The target is a VapC family toxin of a type II toxin-antitoxin system, from Actinomycetota.

Target sequence: MRSGRGTRESGMILVDTSVLVHAVGAEHPLREPGRALIEAVGAGTVAATTTVEVLQEFAHVRAQRRTRADAARLTRAYAALFDPLLRVDAEDLDIGLRLFTEHARLGCLDAVLAAASMRRQHITGIASADSAFGAVAEVTWHDLGDPDLGSILGLSV

Starting antibody Fv, with VH and VL each numbered sequentially: VH: QVQLQQPGAELVRPGASVKLSCKASGYSFKYHGLNWFKQRPDQGLEWIGRIYPGDGKTHYNQKFKDKAILTVDRSSSTAYMQLSSLTSEDSAVYYCTRIGLDLETFIPKSYWGQGTSVTVSS VL: DVVMTQTPLSLPVSLGDQASISCRSSQTLLNSKGNNLLHWYLQKPGQSPKLLIYKASNRASGVPDRFSGSGSGTDFTLKISRVEAEDLGVYFCSQTKDTPLTFGGGTKLEIK

Predicted structure:
Amino acid sequence: MRSGRGTRESGMILVDTSVLVHAVGAEHPLREPGRALIEAVGAGTVAATTTVEVLQEFAHVRAQRRTRADAARLTRAYAALFDPLLRVDAEDLDIGLRLFTEHARLGCLDAVLAAASMRRQHITGIASADSAFGAVAEVTWHDLGDPDLGSILGLSV
Amino acid sequence: QVQLQQPGAELVRPGASVKLSCKASGYSFKYHGLNWFKQRPDQGLEWIGRIYPGDGKTHYNQKFKDKAILTVDRSSSTAYMQLSSLTSEDSAVYYCTRIGLDLETFIPKSYWGQGTSVTVSS
Amino acid sequence: DVVMTQTPLSLPVSLGDQASISCRSSQTLLNSKGNNLLHWYLQKPGQSPKLLIYKASNRASGVPDRFSGSGSGTDFTLKISRVEAEDLGVYFCSQTKDTPLTFGGGTKLEIK
């Protein structure tokens, strides 16, 4: 079997907390791009995953905006959607802490996520609304606000 | 209330062309790819291709590459498929579709137009 | 192209019977994430197809639990535990692992 267009995808992308929050959040210009990406993951046309740590951050943010029960329900739904999750380890943390100290706009969780992306050949980028990822040369950042997010969505199978 | 509206029928002559429309409503048109399918009673369903309205990029089934042209008009939220050099083999029902997701459960949904019945009559 | 072979082509049943439909693919539908990209649709008379089962075994929104899907790799089965009148129509399996997207030839479920 040679790879077709959808099967020629070399790997998968990571999604960060901003994608998850916008997709289920209040009206916002990034809600529809976020929803479109999550729908494509659910349909199997975009290969993507995330981490327990991103899901924990999502649950925290969502619970502050809604209820704990709502946050837990959506977090379980996301965990099932992205199964299997990417396991973050101590080496990811160590490299992430270096990125964290080097990039003032990059939060620590995002820095560790960037490190996790960098350390794995099958992870080809990070989808996020946060432009801080663009400062990390080794990370391919897929800007959720990019009108041409279609390079991911338009070619997915 | 996602809807994909297609005209019900088209009667066309052999050798002519037809442009089938698919008007979308109830969602942000530019962010969701649309697929087109052909269904004949004896042949089942065949995928023709997909278009992403955001940038107009297309991906065609090789079988249909010289038969179908997919386009969009973002201002009217309408997708089009032009079929050329029509023969009796092109008589079929044609559907436009998109995949969605129930945001309460994250279970996929499929949205299909009603289908356009194209009859190529000699 | 991935060839999808459905059996049987026609399945006459009595109400309340169990029905079983087979779908076989010419290539594995299991992707690198461990998902089988095999889906089942029902097309009722005069209607467009509707998604029943996605990724081999998961029911779509609003689909009764009498519908179940199973299988992996190249062999898949749709079962209806107790057929009801609203289940009449043509069932299709489809795959989304490779382009072109392809469908089985269909199985017509009809009441005796």
């Amino acid at each position: 079997m040679r790879s077709g267009r959808g099967t020629r995808e070399s790997g998968m992308i990571l999604v960060d907390t901003s994608v998850l929050v916008h997709a289920v959040g209040a009206e916002h210009p990034l809600r529809e791009p976020g929803r479109a990406l999550i729908e494509a993951v659910g349909a199997g046309t975009v290969a993507a995953t995330t981490t327990v740590e991103v899901l924990q951050e999502f649950a925290h943010v969502r619970a502050q905006r809604r209820t704990r029960a709502d946050a837990a329900r959506l977090t379980r739904a996301y965990a099932a959607l992205f199964d299997p999750l990417l396991r973050v380890d101590a080496e990811d943390l160590d490299i992430g802490l270096r990125l964290f100290t080097e990039h003032a706009r990059l939060g620590c969780l995002d820095a560790v996520l960037a490190a996790a992306s960098m350390r794995r050949q099958h992870i080809t980028g990070i989808a996020s609304a946060d432009s801080a990822f663009g400062a990390v040369a080794e990370v391919t950042w897929h800007d959720l606000g990019d009108p041409d997010l279609g390079s991911i969505l338009g070619l997915s199978v | 209330q996602v809807q994909l509206q297609q005209p019900g029928a088209e009667l066309v002559r052999p050798g002519a062309s037809v442009k089938l429309s698919c008007k979308a409503s109830g969602y942000s048109f530019k962010y969701h790819g649309l697929n087109w399918f052909k269904q004949r009673p004896d042949q089942g369903l065949e995928w023709i291709g997909r278009i992403y309205p955001g940038d107009g990029k297309t991906h065609y089934n090789q079988k249909f590459k010289d038969k179908a042209i997919l386009t969009v008009d973002r201002s009217s939220s309408t997708a089009y498929m032009q079929l050329s050099s029509l023969t009796s083999e092109d008589s079929a029902v044609y559907y436009c579709t998109r995949i969605g997701l129930d945001l309460e459960t994250f279970i996929p949904k499929s949205y299909w137009g009603q289908g356009t019945s194209v009859t190529v009559s000699s | 192209d991935v060839v999808m072979t459905q059996t049987p082509l026609s399945l006459p049943v009595s109400l309340g019977d169990q029905a079983s439909i087979s779908c076989r693919s010419s290539q594995t539908l299991l992707n690198s994430k461990g998902n089988n990209l095999l889906h089942w649709y029902l097309q009722k008379p005069g209607q467009s197809p509707k998604l029943l089962i996605y990724k081999a075994s998961n029911r779509a929104s609003g689909v009764p639990d009498r519908f179940s899907g199973s299988g992996s790799g190249t062999d898949f089965t749709l079962k209806i535990s107790r057929v009801e009148a609203e289940d009449l129509g043509v069932y299709f399996c489809s795959q989304t692992k490779d382009t072109p997207l392809t469908f089985g030839g269909g199985t017509k479920l009809e009441i005796k």

All structures and binding effects here are computed, not measured, and may be mistaken.

What happens with VH Asp55→Gly, Ile99→Ala and Leu103→Ala together? Asp55 grazes target Asp148, Gly150 and Ser151, while Ile99 and Leu103, in CDR-H3, rest against target Ala43 and Arg35. Predicted binding is weaker, so the starting design stays. The model finds no reliable placement for this variant. Trimming all three side chains probably removes useful packing, though no single mutation can be blamed.

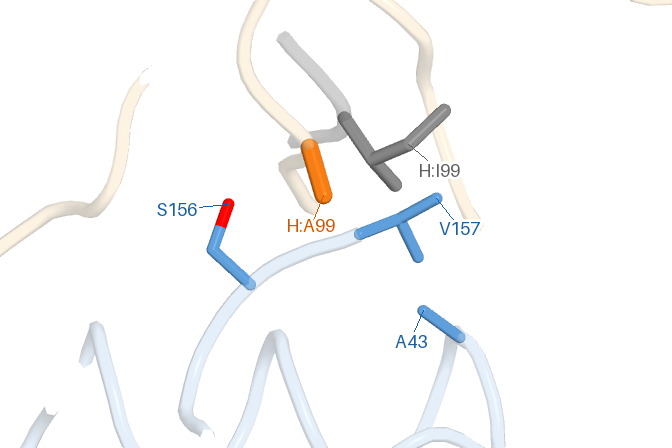
VH Ile99→Ala near target Ala43, Ser156 and Val157, with the old side chain gray, the new one orange and target residues blue. These views use one predicted model apiece and draw its polar contacts as dashes; the discussion ignores those that don't recur across predictions.

How does the design respond to VH His59→Asp and Leu101→Arg? His59 has no lasting contact, and Leu101 lies against target Ile38 and Glu39. The variant is far less likely to bind, by the model, and is dropped. Its position on the target is uncertain. Arginine might seem a match for Glu39, but the spot beside Ile38 may need a nonpolar group, and Asp59 could also contribute.

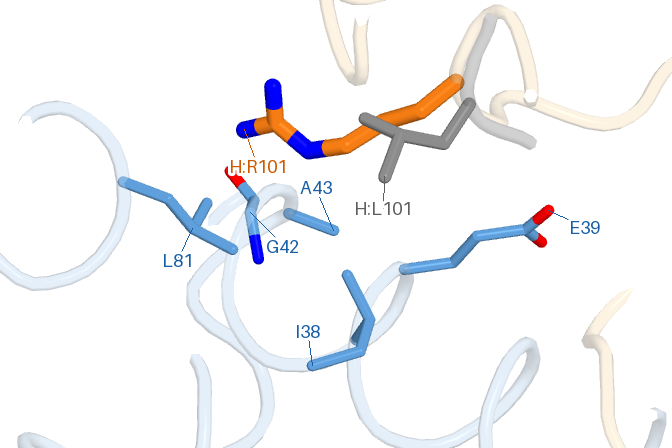
VH Leu101→Arg beside target Ile38, Glu39 and Leu81.

What about VH Tyr52→Asn and Pro108→His with VL Thr99→Gly? Tyr52 covers target Gly150 and Leu153, Pro108 brushes target Gly42, and Thr99 meets target Val157. Together they are predicted to weaken binding greatly, and none is kept. No dependable complex emerges, but losing the aromatic ring against the target's C-terminal stretch is one plausible cause.

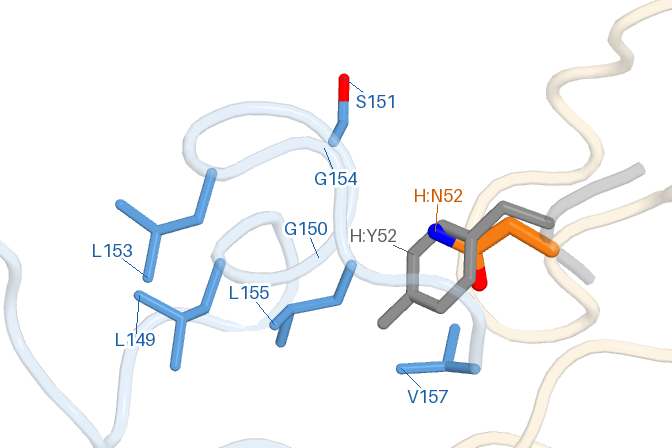
VH Tyr52→Asn near target Gly150, Leu153 and Gly154.

Where do VH His32→Tyr, VL Lys97→Arg and VL Thr99→Asp lead? His32 touches target Ala36 and hydrogen-bonds to Glu39, Lys97 has no regular partner, and Thr99 sits against target Val157. Predicted binding is stronger, making this the best design so far. The binder shifts, and Tyr32 hydrogen-bonds to target Glu32 while lying against Ala36 and Glu39. Arg97 makes a backbone hydrogen bond with target Arg8, and Asp99 forms a salt bridge to Arg8 and a backbone bond with Gly6. Engaging this basic N-terminal loop may help, despite bringing VH Arg50 near the like charge of Arg8, but the mutations share the credit.

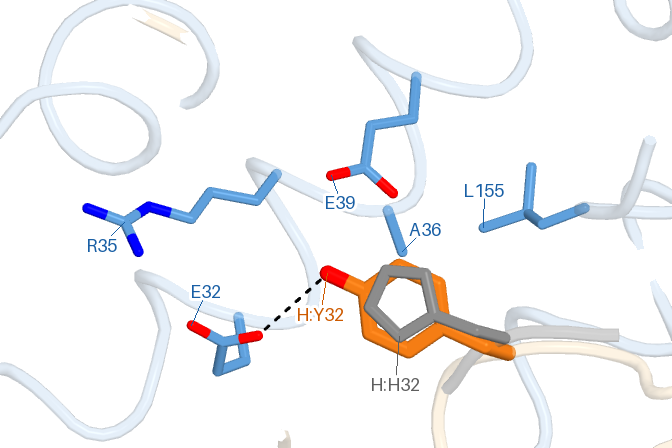
VH His32→Tyr among target Glu32, Ala36 and Glu39.

What follows from adding VH Ser28→Ala and VL Asp98→Tyr? Ser28 touches target Glu32, and Asp98 lies along target Gly6 and Thr7, hydrogen-bonding to the latter. The pair is predicted to weaken binding and is discarded. Ala28 still reaches Glu32, but Tyr98 touches Thr7 without the hydrogen bond, and VL Asp1 loses its salt bridge to target Arg5. The ring may unsettle the target's N-terminal loop.

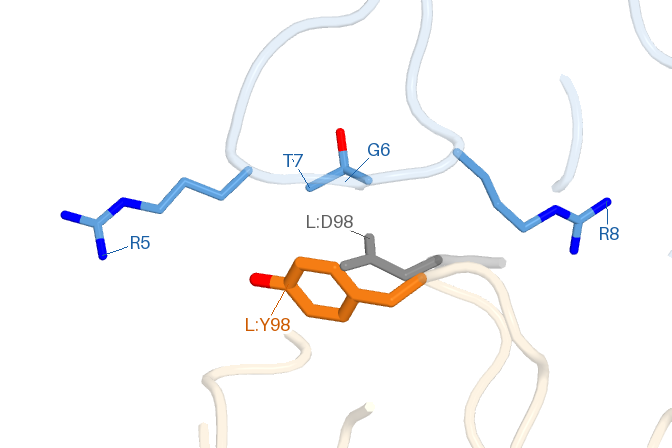
VL Asp98→Tyr beside target Gly6 and Thr7.

How does VL Asp98→Tyr fare when paired with VH Ile99→Trp? Asp98 has its hydrogen bond to target Thr7, and Ile99 now touches target Ala43 and Val157. By the model, this variant is less likely to bind, and it is set aside. Trp99 keeps both neighbours, while the Thr7 bond and the salt bridge from VL Asp1 to target Arg5 vanish again. That points tentatively to Tyr98 and leaves the tryptophan's effect open.

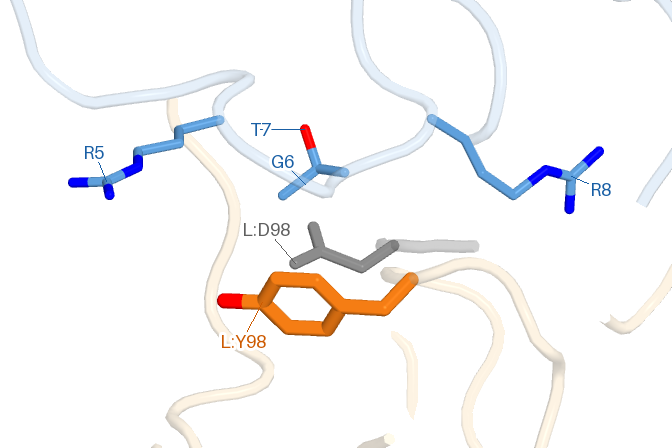
VL Asp98→Tyr along target Arg5, Gly6 and Thr7.

What comes of VH Ile99→Tyr, VH Leu101→Gly and VL Asp99→Leu? Ile99 contacts target Ala43 and Val157, Leu101 leans on target Ile38 and Glu39, and Asp99 pairs with target Arg8. Predicted binding is much weaker, so the best design so far stands. The model cannot place the binder with confidence. Glycine gives up the leucine's packing, and leucine at VL 99 cannot form a salt bridge; either might matter, as might the tyrosine.

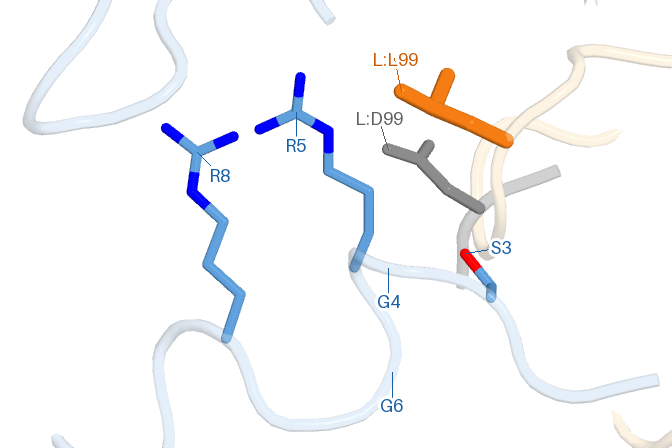
VL Asp99→Leu near target Arg5, Gly6 and Arg8.

What does VL Asp98→Tyr do alone? The aspartate, again, touches target Gly6 and hydrogen-bonds to Thr7. The mutation is predicted to weaken binding and is not kept. Tyr98 touches both residues, but the hydrogen bond goes, as does the salt bridge between VL Asp1 and target Arg5. This mutation could therefore account for both earlier setbacks that included it. A short acidic side chain seems to suit this arginine-bearing loop better than a bulky ring.

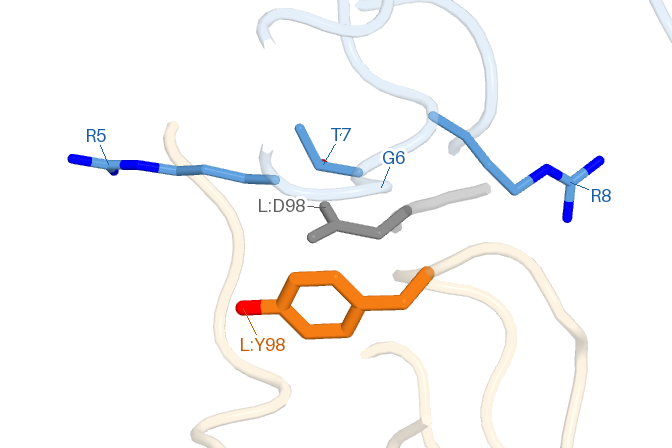
VL Asp98→Tyr next to target Gly6, Thr7 and Arg8.

And what of VH Pro108→Leu by itself? This CDR-H3 proline only skims target Gly42. The change is predicted to strengthen binding, and the variant becomes the best design so far. Leu108 settles against target Gly42 and Ala43, and VH Tyr52 gains contact with target Ser156. Glycine and alanine leave the helix surface open, and a longer nonpolar side chain probably covers it better.

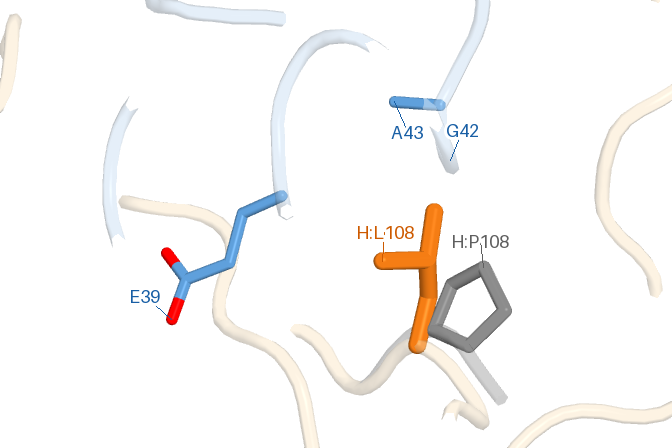
VH Pro108→Leu beside target Gly42 and Ala43.

What is the effect of VH Gly33→Glu with VL Asp98→Glu? The backbone of Gly33 hydrogen-bonds to target Ser156, and Asp98 rests along target Gly6 and Thr7. Binding is predicted to be weaker, and both are dropped. Glu33 bonds to the backbone of target Ser156 and Val157, and Glu98 forms a salt bridge with target Arg5. However, VH Asn35 loses its hydrogen bonds to Ser156 and Val157. The new contacts may merely displace old ones, with a charge near the target's C-terminus as an added cost.

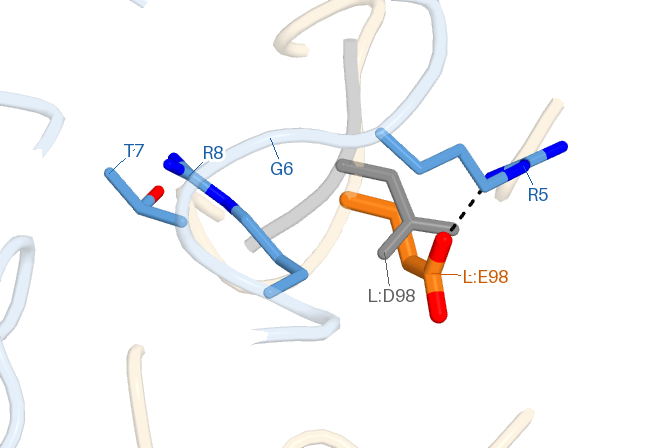
VL Asp98→Glu near target Arg5, Gly6 and Thr7.

How do VL Ser32→Asn and Leu37→Asn affect things? In CDR-L1, Ser32 hydrogen-bonds to target Glu9, and Leu37 touches target Gly44. The model rates the variant far less likely to bind, so it goes no further. The asparagines bond to the backbone of target Ser10 and Gly44, respectively. Yet the Glu9 bonds disappear, along with backbone bonds from VH Tyr60 to target Gly4 and from VL Arg97 to target Arg8. A looser hold on the N-terminal loop may explain the drop.

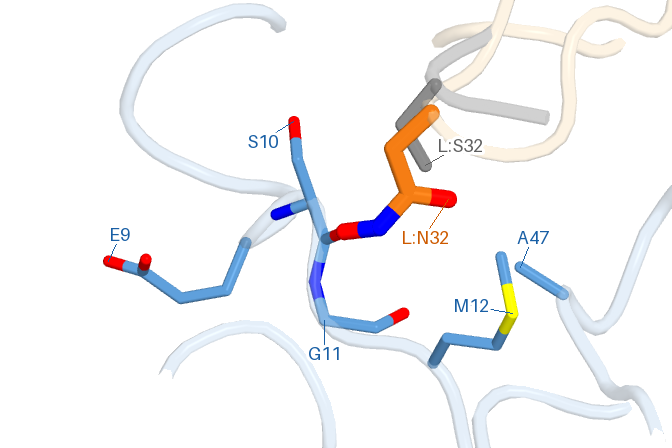
VL Ser32→Asn beside target Glu9 and Ser10.

What results from VH Gly33→Asn with VH Ile99→Trp? Gly33 offers only its backbone to target Ser156, and Ile99 at this stage touches target Val157. This variant is more likely to bind, by the model, and takes over as the best design so far. Asn33 hydrogen-bonds to the side chain of target Ser156 and the backbone of Leu153 and Ser156, although VH Asn35 loses its Ser156 bond. Trp99 spans target Glu39, Ala43 and Val157. A neutral amide seems suited to exposed backbone, and a broad ring to bridging helix and tail, but neither mutation is tested alone.

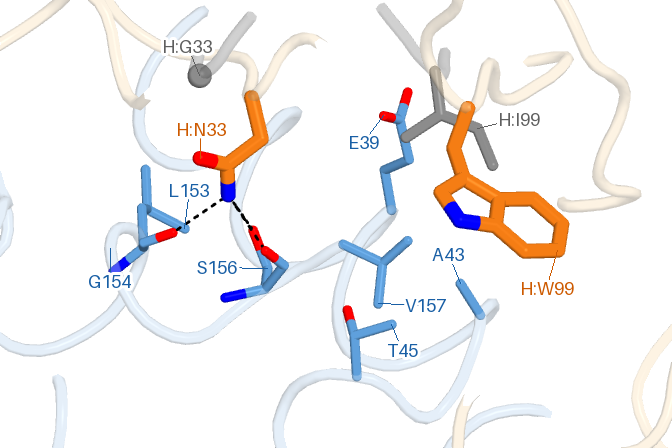
VH Ile99→Trp and Gly33→Asn among target Glu39, Ala43, Leu153, Ser156 and Val157.

What happens on making VH Tyr32→Trp and Asn35→Ser? Tyr32 hydrogen-bonds to target Glu32 and lies against Ala36 and Glu39, while Asn35 just reaches target Val157. Predicted binding weakens, and neither mutation is retained. Trp32 contacts target Arg35, Ala36 and Glu39 but leaves Glu32, and Ser35 bonds to the backbone of Val157. Losing the tyrosine's hydroxyl is a likely cause, though the serine may play a part.

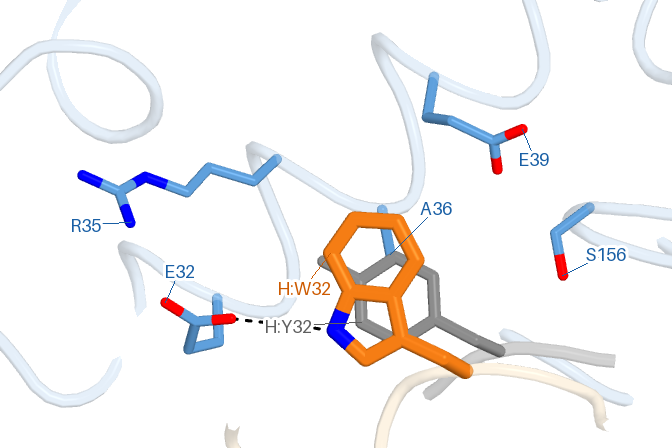
VH Tyr32→Trp near target Glu32, Arg35, Ala36 and Glu39.

How does the design fare with VH Gly54→His and VL Asp99→Tyr? Gly54 makes slight contact with target Asp148, and Asp99 has its salt bridge to target Arg8. Predicted binding is about the same, so the best design so far remains. His54 touches target Pro147, while Tyr99 lies against Arg8, hydrogen-bonds to it and makes a backbone bond with Gly6. These contacts may make up for the salt bridge, or the mutations may offset each other.

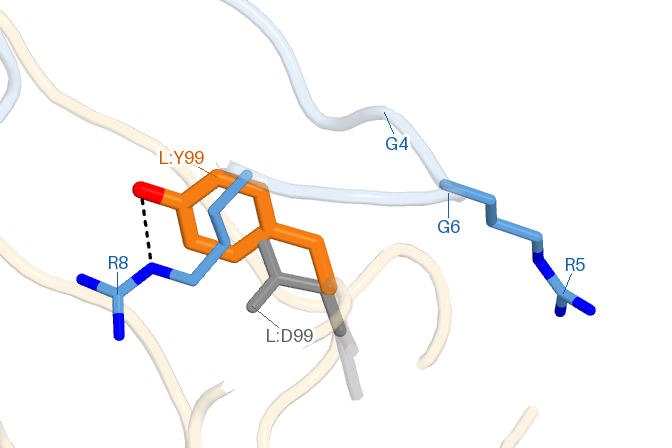
VL Asp99→Tyr beside target Gly6 and Arg8.

The best design overall carries VH His32→Tyr, Gly33→Asn, Ile99→Trp and Pro108→Leu, with VL Lys97→Arg and Thr99→Asp. Its predicted binding is far stronger than the starting design's, and its interface is modelled with confidence.

Final sequence: VH: QVQLQQPGAELVRPGASVKLSCKASGYSFKYYNLNWFKQRPDQGLEWIGRIYPGDGKTHYNQKFKDKAILTVDRSSSTAYMQLSSLTSEDSAVYYCTRWGLDLETFILKSYWGQGTSVTVSS VL: DVVMTQTPLSLPVSLGDQASISCRSSQTLLNSKGNNLLHWYLQKPGQSPKLLIYKASNRASGVPDRFSGSGSGTDFTLKISRVEAEDLGVYFCSQTRDDPLTFGGGTKLEIK

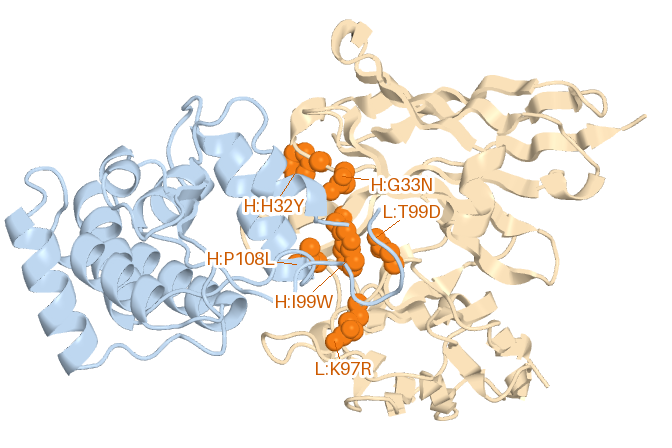
The final complex, with the target pale blue, the binder pale orange and side chains that differ from the start as orange spheres.

The predictions favor broad coverage of the target helix from Glu32 to Ala43. That means a hydrogen-bonding tyrosine at VH 32 for target Glu32, VH Arg98 paired with target Glu39, and substantial nonpolar side chains at VH 99, 101, 103 and 108. Nearby, VH Phe106 rests on target Val24, Ala77 and Tyr78. The target's C-terminal stretch suits an aromatic ring at VH 52 and a neutral hydrogen-bonding group at VH 33. Its N-terminal loop favors aspartate at VL 98 and a partner for Arg8 at VL 99, either aspartate or possibly tyrosine.

The clearest thing to avoid is tyrosine at VL 98. Evidence from combined mutations also argues against shrinking the nonpolar CDR-H3 side chains, placing a charge at VH 33 or 101, and swapping VL Ser32 and Leu37 for asparagine. In these predictions, a new hydrogen bond or salt bridge is no guarantee of a gain when existing contacts are lost with it.